Designing an antibody Fv against a bacterial DUF2007 domain-containing protein

Our target is a bacterial DUF2007 domain-containing protein: MALVKPETFDDKEVTMVYVVGRLSEGKRVEQILSAKAIDYAVDIEPYQSRLLGILPVKHEGIGFYVLSAQVDFCRRVLREAGLVQGLVEEDRD

We start from this Fv, its heavy (HC) and light (LC) chains each numbered sequentially: VH: QVQLQESGPGLVKPSQTLSLTCTVSGYSITSGYFWNWIRQHPGKGLEWIGYIDYDGDTNYNPSLKSRVTISRDTSKNQFSLKLSSVTAADTAVYYCARGGLGSNYWGQGTLVTVSS VL: DVVMTQSPLSLPVTLGQPASISCRSSQSSKYFVHLLFLEWFQQRPGQSPRLLIYGVSRRFSGVPDRFSGSGSGTDFTLKISRVEAEDVGVYYCYQEFDDFSTFGQGTKLEIK

Predicted complex (target, then binder):
Amino acid sequence: MALVKPETFDDKEVTMVYVVGRLSEGKRVEQILSAKAIDYAVDIEPYQSRLLGILPVKHEGIGFYVLSAQVDFCRRVLREAGLVQGLVEEDRD
Amino acid sequence: QVQLQESGPGLVKPSQTLSLTCTVSGYSITSGYFWNWIRQHPGKGLEWIGYIDYDGDTNYNPSLKSRVTISRDTSKNQFSLKLSSVTAADTAVYYCARGGLGSNYWGQGTLVTVSS
Amino acid sequence: DVVMTQSPLSLPVTLGQPASISCRSSQSSKYFVHLLFLEWFQQRPGQSPRLLIYGVSRRFSGVPDRFSGSGSGTDFTLKISRVEAEDVGVYYCYQEFDDFSTFGQGTKLEIK
Repeated sequence: MALVKPETFDDKEVTMVYVVGRLSEGKRVEQILSAKAIDYAVDIEPYQSRLLGILPVKHEGIGFYVLSAQVDFCRRVLREAGLVQGLVEEDRD
Repeated sequence: QVQLQESGPGLVKPSQTLSLTCTVSGYSITSGYFWNWIRQHPGKGLEWIGYIDYDGDTNYNPSLKSRVTISRDTSKNQFSLKLSSVTAADTAVYYCARGGLGSNYWGQGTLVTVSS
Repeated sequence: DVVMTQSPLSLPVTLGQPASISCRSSQSSKYFVHLLFLEWFQQRPGQSPRLLIYGVSRRFSGVPDRFSGSGSGTDFTLKISRVEAEDVGVYYCYQEFDDFSTFGQGTKLEIK
């Protein structure tokens, strides 16, 4: 199977739910999403943290994308697993 | 600009410990990335020795693990390699390098010869 | 242990012709994130290695578009669409596996 890109969901809206700068955290995110049978894609992204004072902005990271309809569920699952530093939360529009 | 520079003795006697230091400028070794040691035997390919990451965790090549220690001195922004019980088979050019997604910073390399 | 096997080890090519280098991992990663650390390096004679490709297929900044990477699972390929004189050197694939990293043996590209 090729590396899954966001375009794999071409006819559906996707949202980035988590971003990491370290492989070990990325493996953990992948484990959790897979265990919940959540379809996801990963890609290399410019990486800007919105976590105040926790992580510096990095130029490249690993982004995790899920169907937009599942975003709230995915955020809850990841937060409950203790994965909060890379959570991508939607700003107010 | 990020720069990495190897330093240490170029000649080491058999059974002694090879010790090298990489001095990093332009980026703090605690801010991110993986800080690698890689070697290249004369006329041969690259061999990954191990790394120390920004959190201080290490991983080593299983074939060398029993003889390798990688450490860091964060106050000097340096990381170091110790390879114990060397033989002539450890003669190589030793590189330090910053690894991670899209990272491309290598030292110039330093030749270490193991000879009596 | 896990090894990366390159083919061919020696690659003589006529200027302007395509070149293709294969890299095979002895073990498949069960995590897709490991593919993001699948990289290709070029080492020109007398120089330190430099990054060409990362994330299987992404060109590093400043790398000419005649270089491309592809692959999945355990099989990866570096292609040069038209070889130039400056492409002489040794090419290495590299991958991080679980708790260690490894290079392929290298492929020496020479102009015929």

Every structure and binding change here is computationally predicted, not measured.

We begin with isoleucine in place of LC Val33, aspartate in place of LC His34 and glutamate in place of LC Asp98. The starting design has no reliable placement on the target, so their contacts are unknown. The prediction is essentially unaltered binding. The variant cannot be placed either, and the start remains our incumbent, the best design so far.

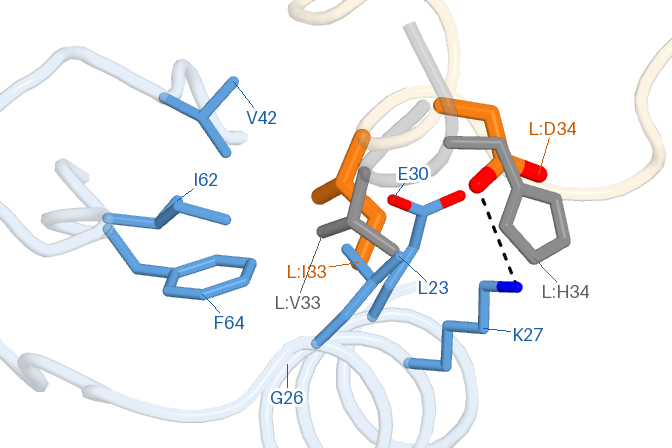
Isoleucine at LC 33 and aspartate at LC 34 with target Leu23, Lys27 and Glu30; old side chains are gray, new ones orange and target residues blue. Only one of the repeated predictions is pictured each time, with dashes for its possible hydrogen bonds; only those that persist from model to model count as bonds in the text.

Next comes arginine in place of LC Leu36, whose contacts are also unknown. The modelled complex binds less tightly than the incumbent, with no trustworthy structure to tell us why.

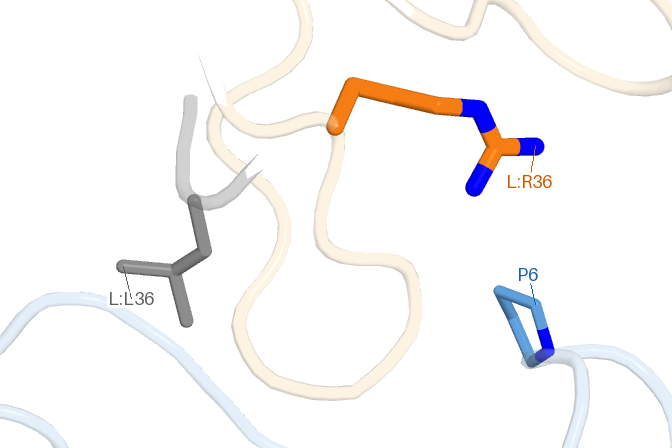
Arginine at LC 36 with target Pro6, the old binder overlaid on the new pose.

Now we try tyrosine in place of LC Phe37, again without known contacts. In predicted binding, this variant far outperforms the incumbent, and replaces it. A credible complex emerges, with LC Tyr37 against target Leu23. The added hydroxyl may favor this arrangement by giving the ring a polar tip, though no hydrogen bond to the target appears here.

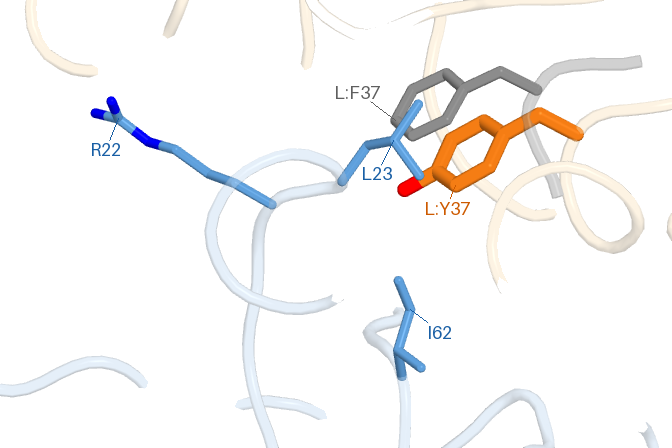
Tyrosine at LC 37 with target Arg22, Leu23 and Ile62.

Consider lysine in place of HC Tyr54, which rests on target Val57 and His59. The complex is likely far looser than the incumbent's. Its placement becomes uncertain, suggesting that a flexible, charged chain cannot supply the ring's broad packing surface.

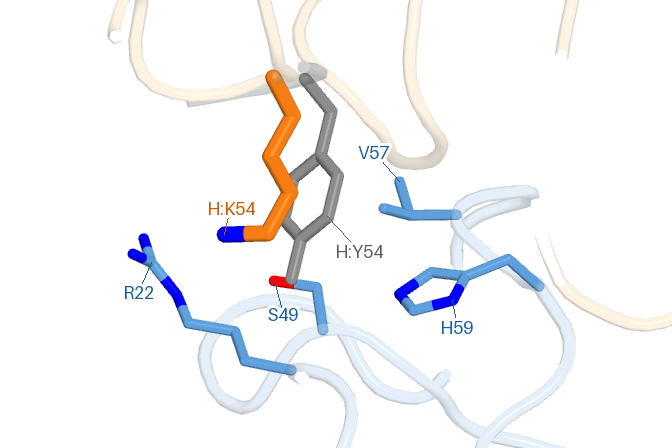
Lysine at HC 54 with target Arg22, Val57 and His59.

The next step puts leucine in place of LC Tyr31, which lies along target Lys27, Glu30 and Gln31 and hydrogen-bonds to the last. The model reports impaired binding. Leucine keeps those neighbors but loses the hydrogen bond, and HC Asp55 leaves target Arg22. Tyrosine's reach and hydroxyl probably suit this polar patch better.

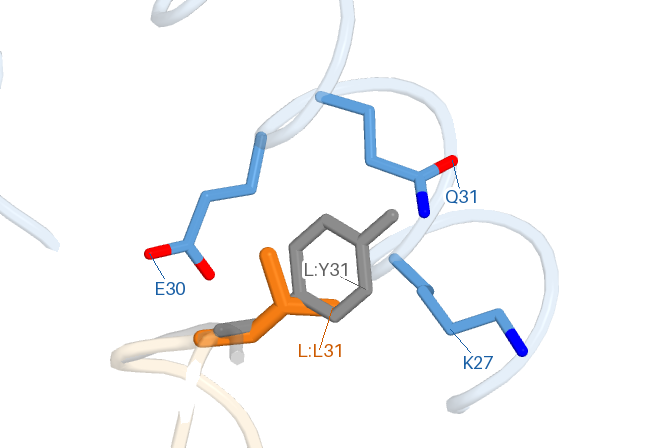
Leucine at LC 31 with target Lys27, Glu30 and Gln31.

Then we have threonine in place of LC His34, which contacts target Leu23. This complex is predicted to bind more tightly, and we carry the change forward. Threonine still meets Leu23, while LC Val33 gains target Val42 and LC Asp98 eases away from target Lys27. Perhaps the smaller side chain lets its loop settle closer.

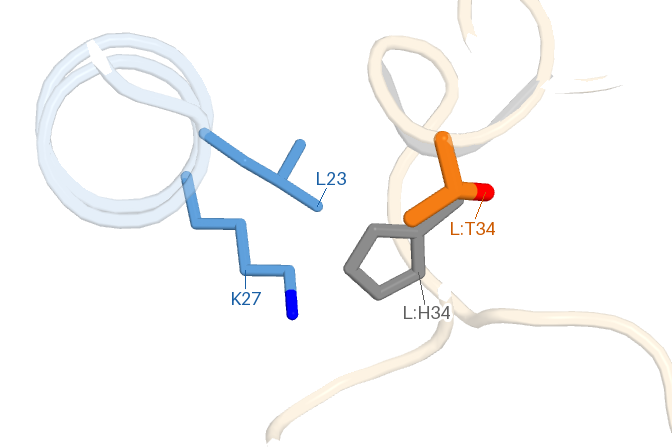
Threonine at LC 34 with target Leu23 and Lys27.

What about proline in place of LC Gly55, which only grazes target Ile44? The variant's computed binding falls far short of the incumbent's. Proline presses against Ile44, but LC Leu36 loses target Asp43 and Ile44, and LC Val33 loses target Val42. The rigid ring seems to gain its contact at their expense.

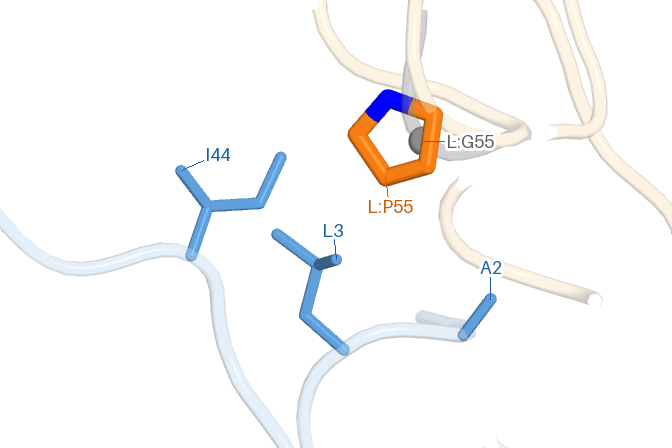
Proline at LC 55 with target Ala2, Leu3 and Ile44.

We turn to tryptophan in place of LC Leu36, which now nestles among target Val42, Asp43, Ile44 and Ile62. We expect a much looser complex from this prediction. No dependable placement survives, plausibly because the double ring is too bulky for that space.

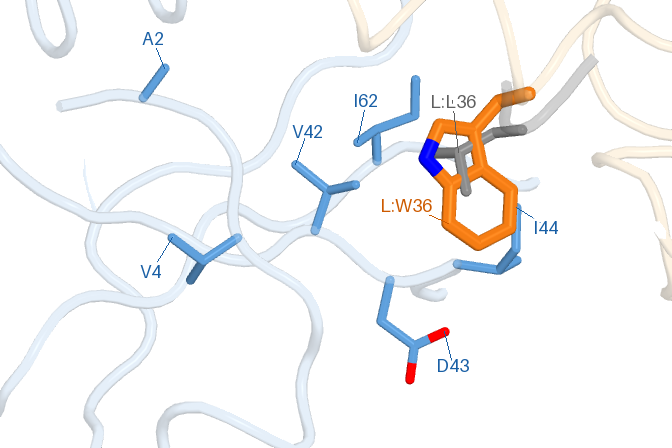
Tryptophan at LC 36 with target Val42, Asp43, Ile44 and Ile62.

This step combines phenylalanine in place of HC Tyr33, phenylalanine in place of HC Leu101 and alanine in place of HC Gly102. On the target, the tyrosine touches His59, the leucine covers Ile44, Glu60 and Gly61, and the glycine brushes Glu60. The prediction is greatly impaired binding. Both phenylalanines keep the old contacts, HC Phe101 adds target Ile62, and the alanine brushes Ile44 instead. These contacts do not explain the loss.

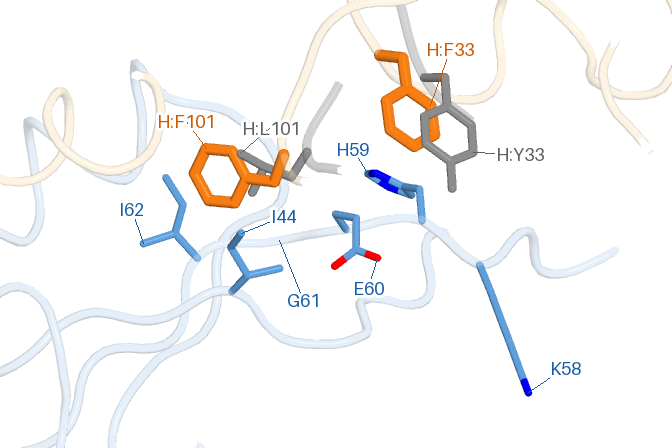
Phenylalanines at HC 101 and HC 33 with target Ile44, His59, Glu60 and Ile62.

Another combination has isoleucine in place of HC Tyr54, serine in place of HC Gly102 and aspartate in place of LC Tyr31. In this incumbent, HC Tyr54 leans on and hydrogen-bonds to target Arg22, the glycine skims target Glu60, and LC Tyr31 meets target Lys27 and Glu30. The modelled complex binds far less tightly. Its geometry is unresolved; losing two rings could matter, but we cannot single out a change.

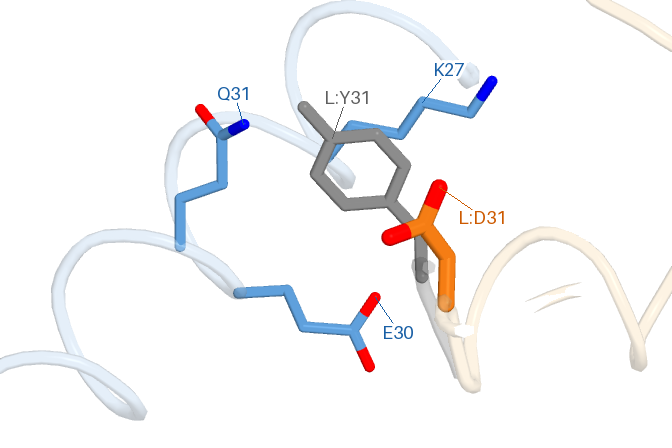
Aspartate at LC 31 with target Lys27, Glu30 and Gln31.

Now take arginine in place of LC Glu96, which sits against target Leu23. The variant's predicted binding underperforms the incumbent's. Arginine hardly reaches Leu23, and LC Leu36 loses target Asp43. A positive charge may also be unwelcome in the region of target Arg22 and Lys27.

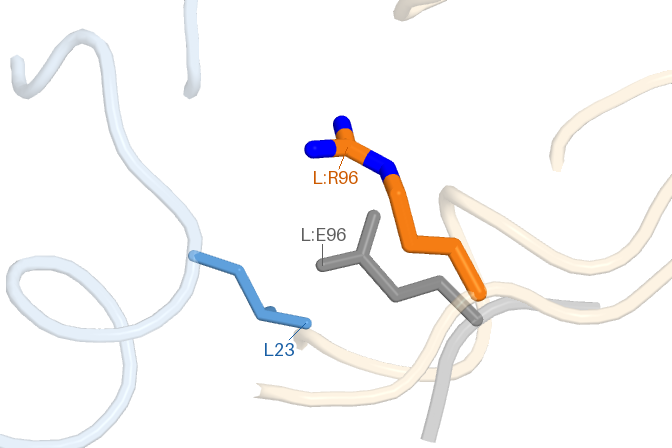
Arginine at LC 96 with target Leu23.

Next is histidine in place of HC Tyr27, which has no consistent target contact. The complex is likely about as tight as before, so the incumbent stays. Histidine makes no lasting contact either, which probably accounts for the indifference.

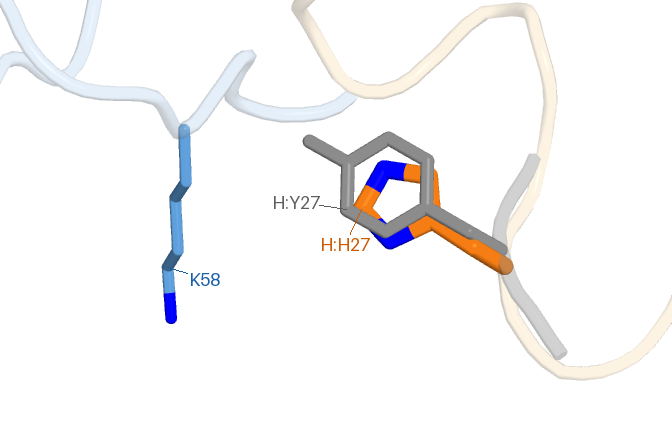
Histidine at HC 27 with target Lys58.

We then put histidine in place of LC Val33. The valine is surrounded by target Leu23, Gly26, Lys27, Val42, Ile62 and Phe64, and its backbone hydrogen-bonds to target Glu30. The model gives sharply impaired binding. Histidine adds a hydrogen bond to Glu30, and LC Asp99 gains a salt bridge to Lys27, but the contact with Leu23 goes. Apparently those polar gains cannot offset a poorer fit in a largely hydrophobic pocket.

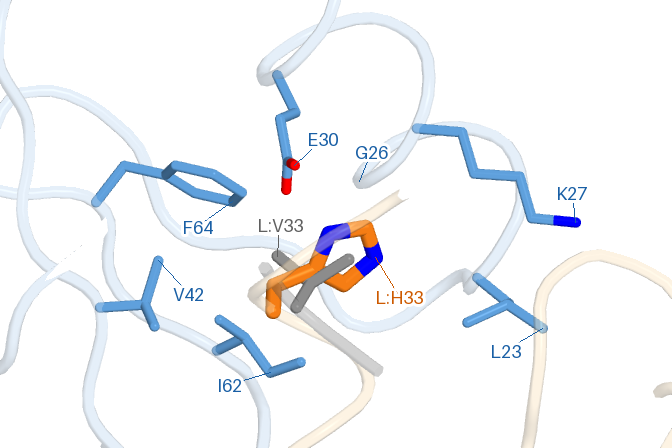
Histidine at LC 33 with target Leu23, Glu30, Val42 and Phe64.

Here is phenylalanine in place of LC Leu36, the neighbor of target Val42, Asp43, Ile44 and Ile62. The computed complex binds much less tightly than the incumbent. The ring keeps those partners, yet LC Val33 loses Val42 and HC Tyr54 loses its hydrogen bond to target Arg22. Extra bulk here may shift the wider interface.

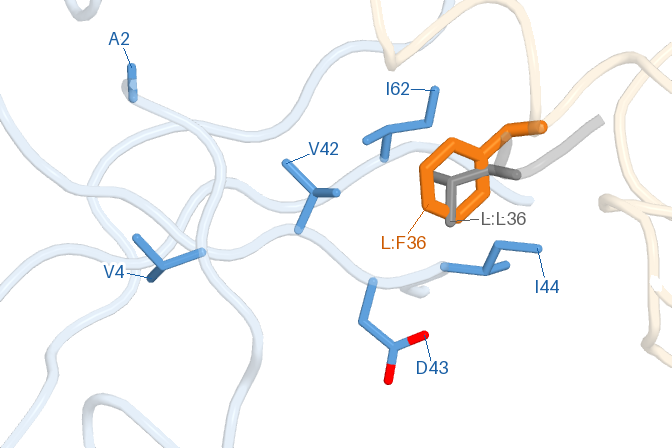
Phenylalanine at LC 36 with target Val42, Asp43, Ile44 and Ile62.

Now come proline in place of HC Ser31, alanine in place of LC Tyr31 and phenylalanine in place of LC Asp98. On the target, the serine lightly touches Val57, the tyrosine rests on Lys27 and Glu30, and the aspartate grazes Lys27. Predicted binding trails the incumbent's by a wide margin. No reliable complex remains. Losing LC Tyr31 may contribute, as it did alone, but the changes cannot be separated.

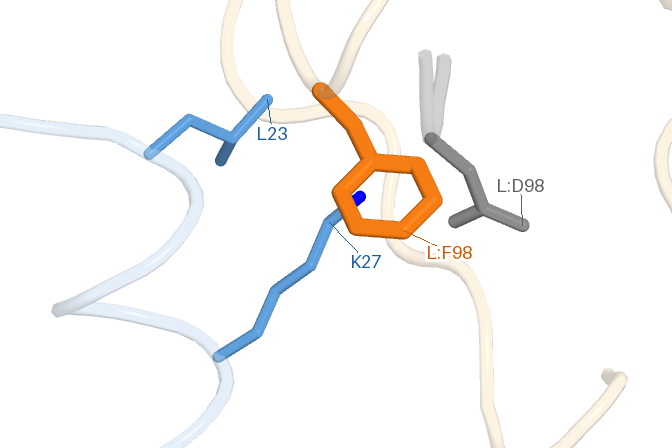
Phenylalanine at LC 98 with target Leu23 and Lys27, the variant overlaid on the earlier pose.

We also try isoleucine in place of LC Val33 by itself, in the pocket lined by target Leu23, Val42, Ile62 and Phe64. The complex is likely little different in strength, and we keep valine. Isoleucine preserves valine's contacts, though LC Leu36 loses target Asp43. The pocket seems to tolerate a slightly larger branched, nonpolar residue.

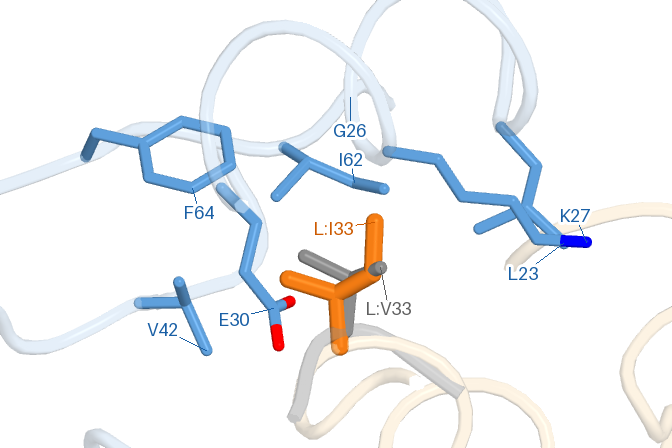
Isoleucine at LC 33 with target Leu23, Val42, Ile62 and Phe64.

This step brings alanine in place of HC Tyr27, leucine in place of HC Tyr33 and aspartate in place of HC Phe34. Only HC Tyr33 consistently touches the target, at His59. The prediction is improved binding, and all three changes are kept. Leucine retains His59, the other two still lack steady contacts, and LC Tyr37 gains a hydrogen bond to the backbone of target Leu23. Trimming these aromatics may subtly reseat the binder, but no single change can take the credit.

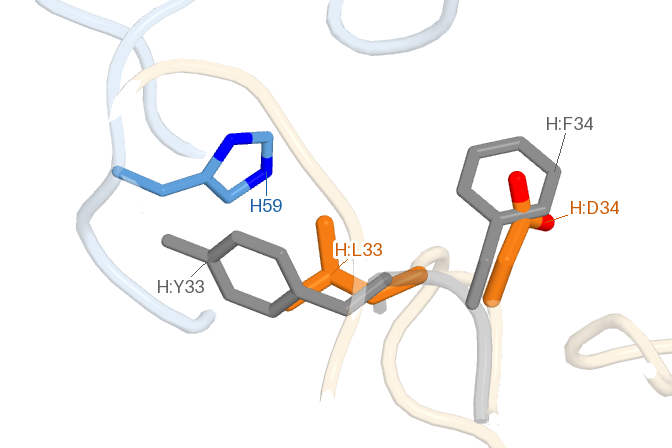
Leucine at HC 33 and aspartate at HC 34 with target His59, the old binder overlaid on the new pose.

That gives our best design, carrying LC Thr34, LC Tyr37, HC Ala27, HC Leu33 and HC Asp34. It is predicted to bind far better than the start, with moderate confidence in its interface: VH: QVQLQESGPGLVKPSQTLSLTCTVSGASITSGLDWNWIRQHPGKGLEWIGYIDYDGDTNYNPSLKSRVTISRDTSKNQFSLKLSSVTAADTAVYYCARGGLGSNYWGQGTLVTVSS VL: DVVMTQSPLSLPVTLGQPASISCRSSQSSKYFVTLLYLEWFQQRPGQSPRLLIYGVSRRFSGVPDRFSGSGSGTDFTLKISRVEAEDVGVYYCYQEFDDFSTFGQGTKLEIK

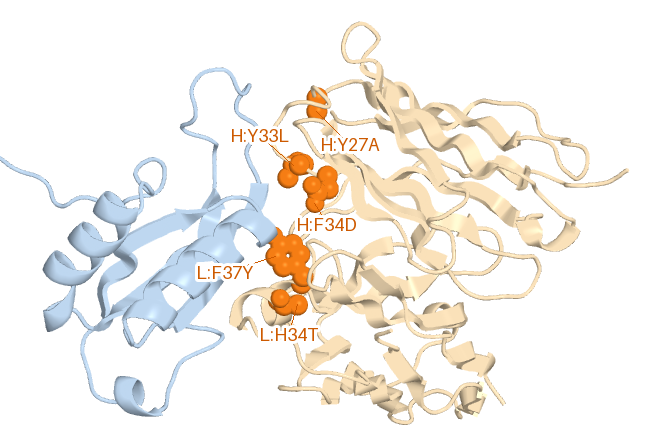
The final complex, with the target pale blue, the binder pale orange and the changed side chains as orange spheres.

So what does this target want? The predictions favor a first light-chain loop that fits its hydrophobic patch closely: valine or isoleucine at LC 33 near target Ile62 and Phe64, leucine at LC 36 against target Val42 and Ile44, and threonine at LC 34. They strongly favor tyrosine over phenylalanine at LC 37, beside target Leu23.

Around that core, they favor tyrosine at LC 31, along target Lys27 and Glu30, and at HC 54, against target Arg22. The final model also pairs HC Asp53 with target Arg22, LC Asp98 with target Lys27 and LC Arg58 with target Asp43, although no step isolates those salt bridges. Smaller residues at HC 27, 33 and 34 are favored as a set.

The predictions argue against aromatic bulk or arginine at LC 36, histidine at LC 33, proline at LC 55 and arginine at LC 96. Above all, they discourage gaining one contact at the cost of the packing around it.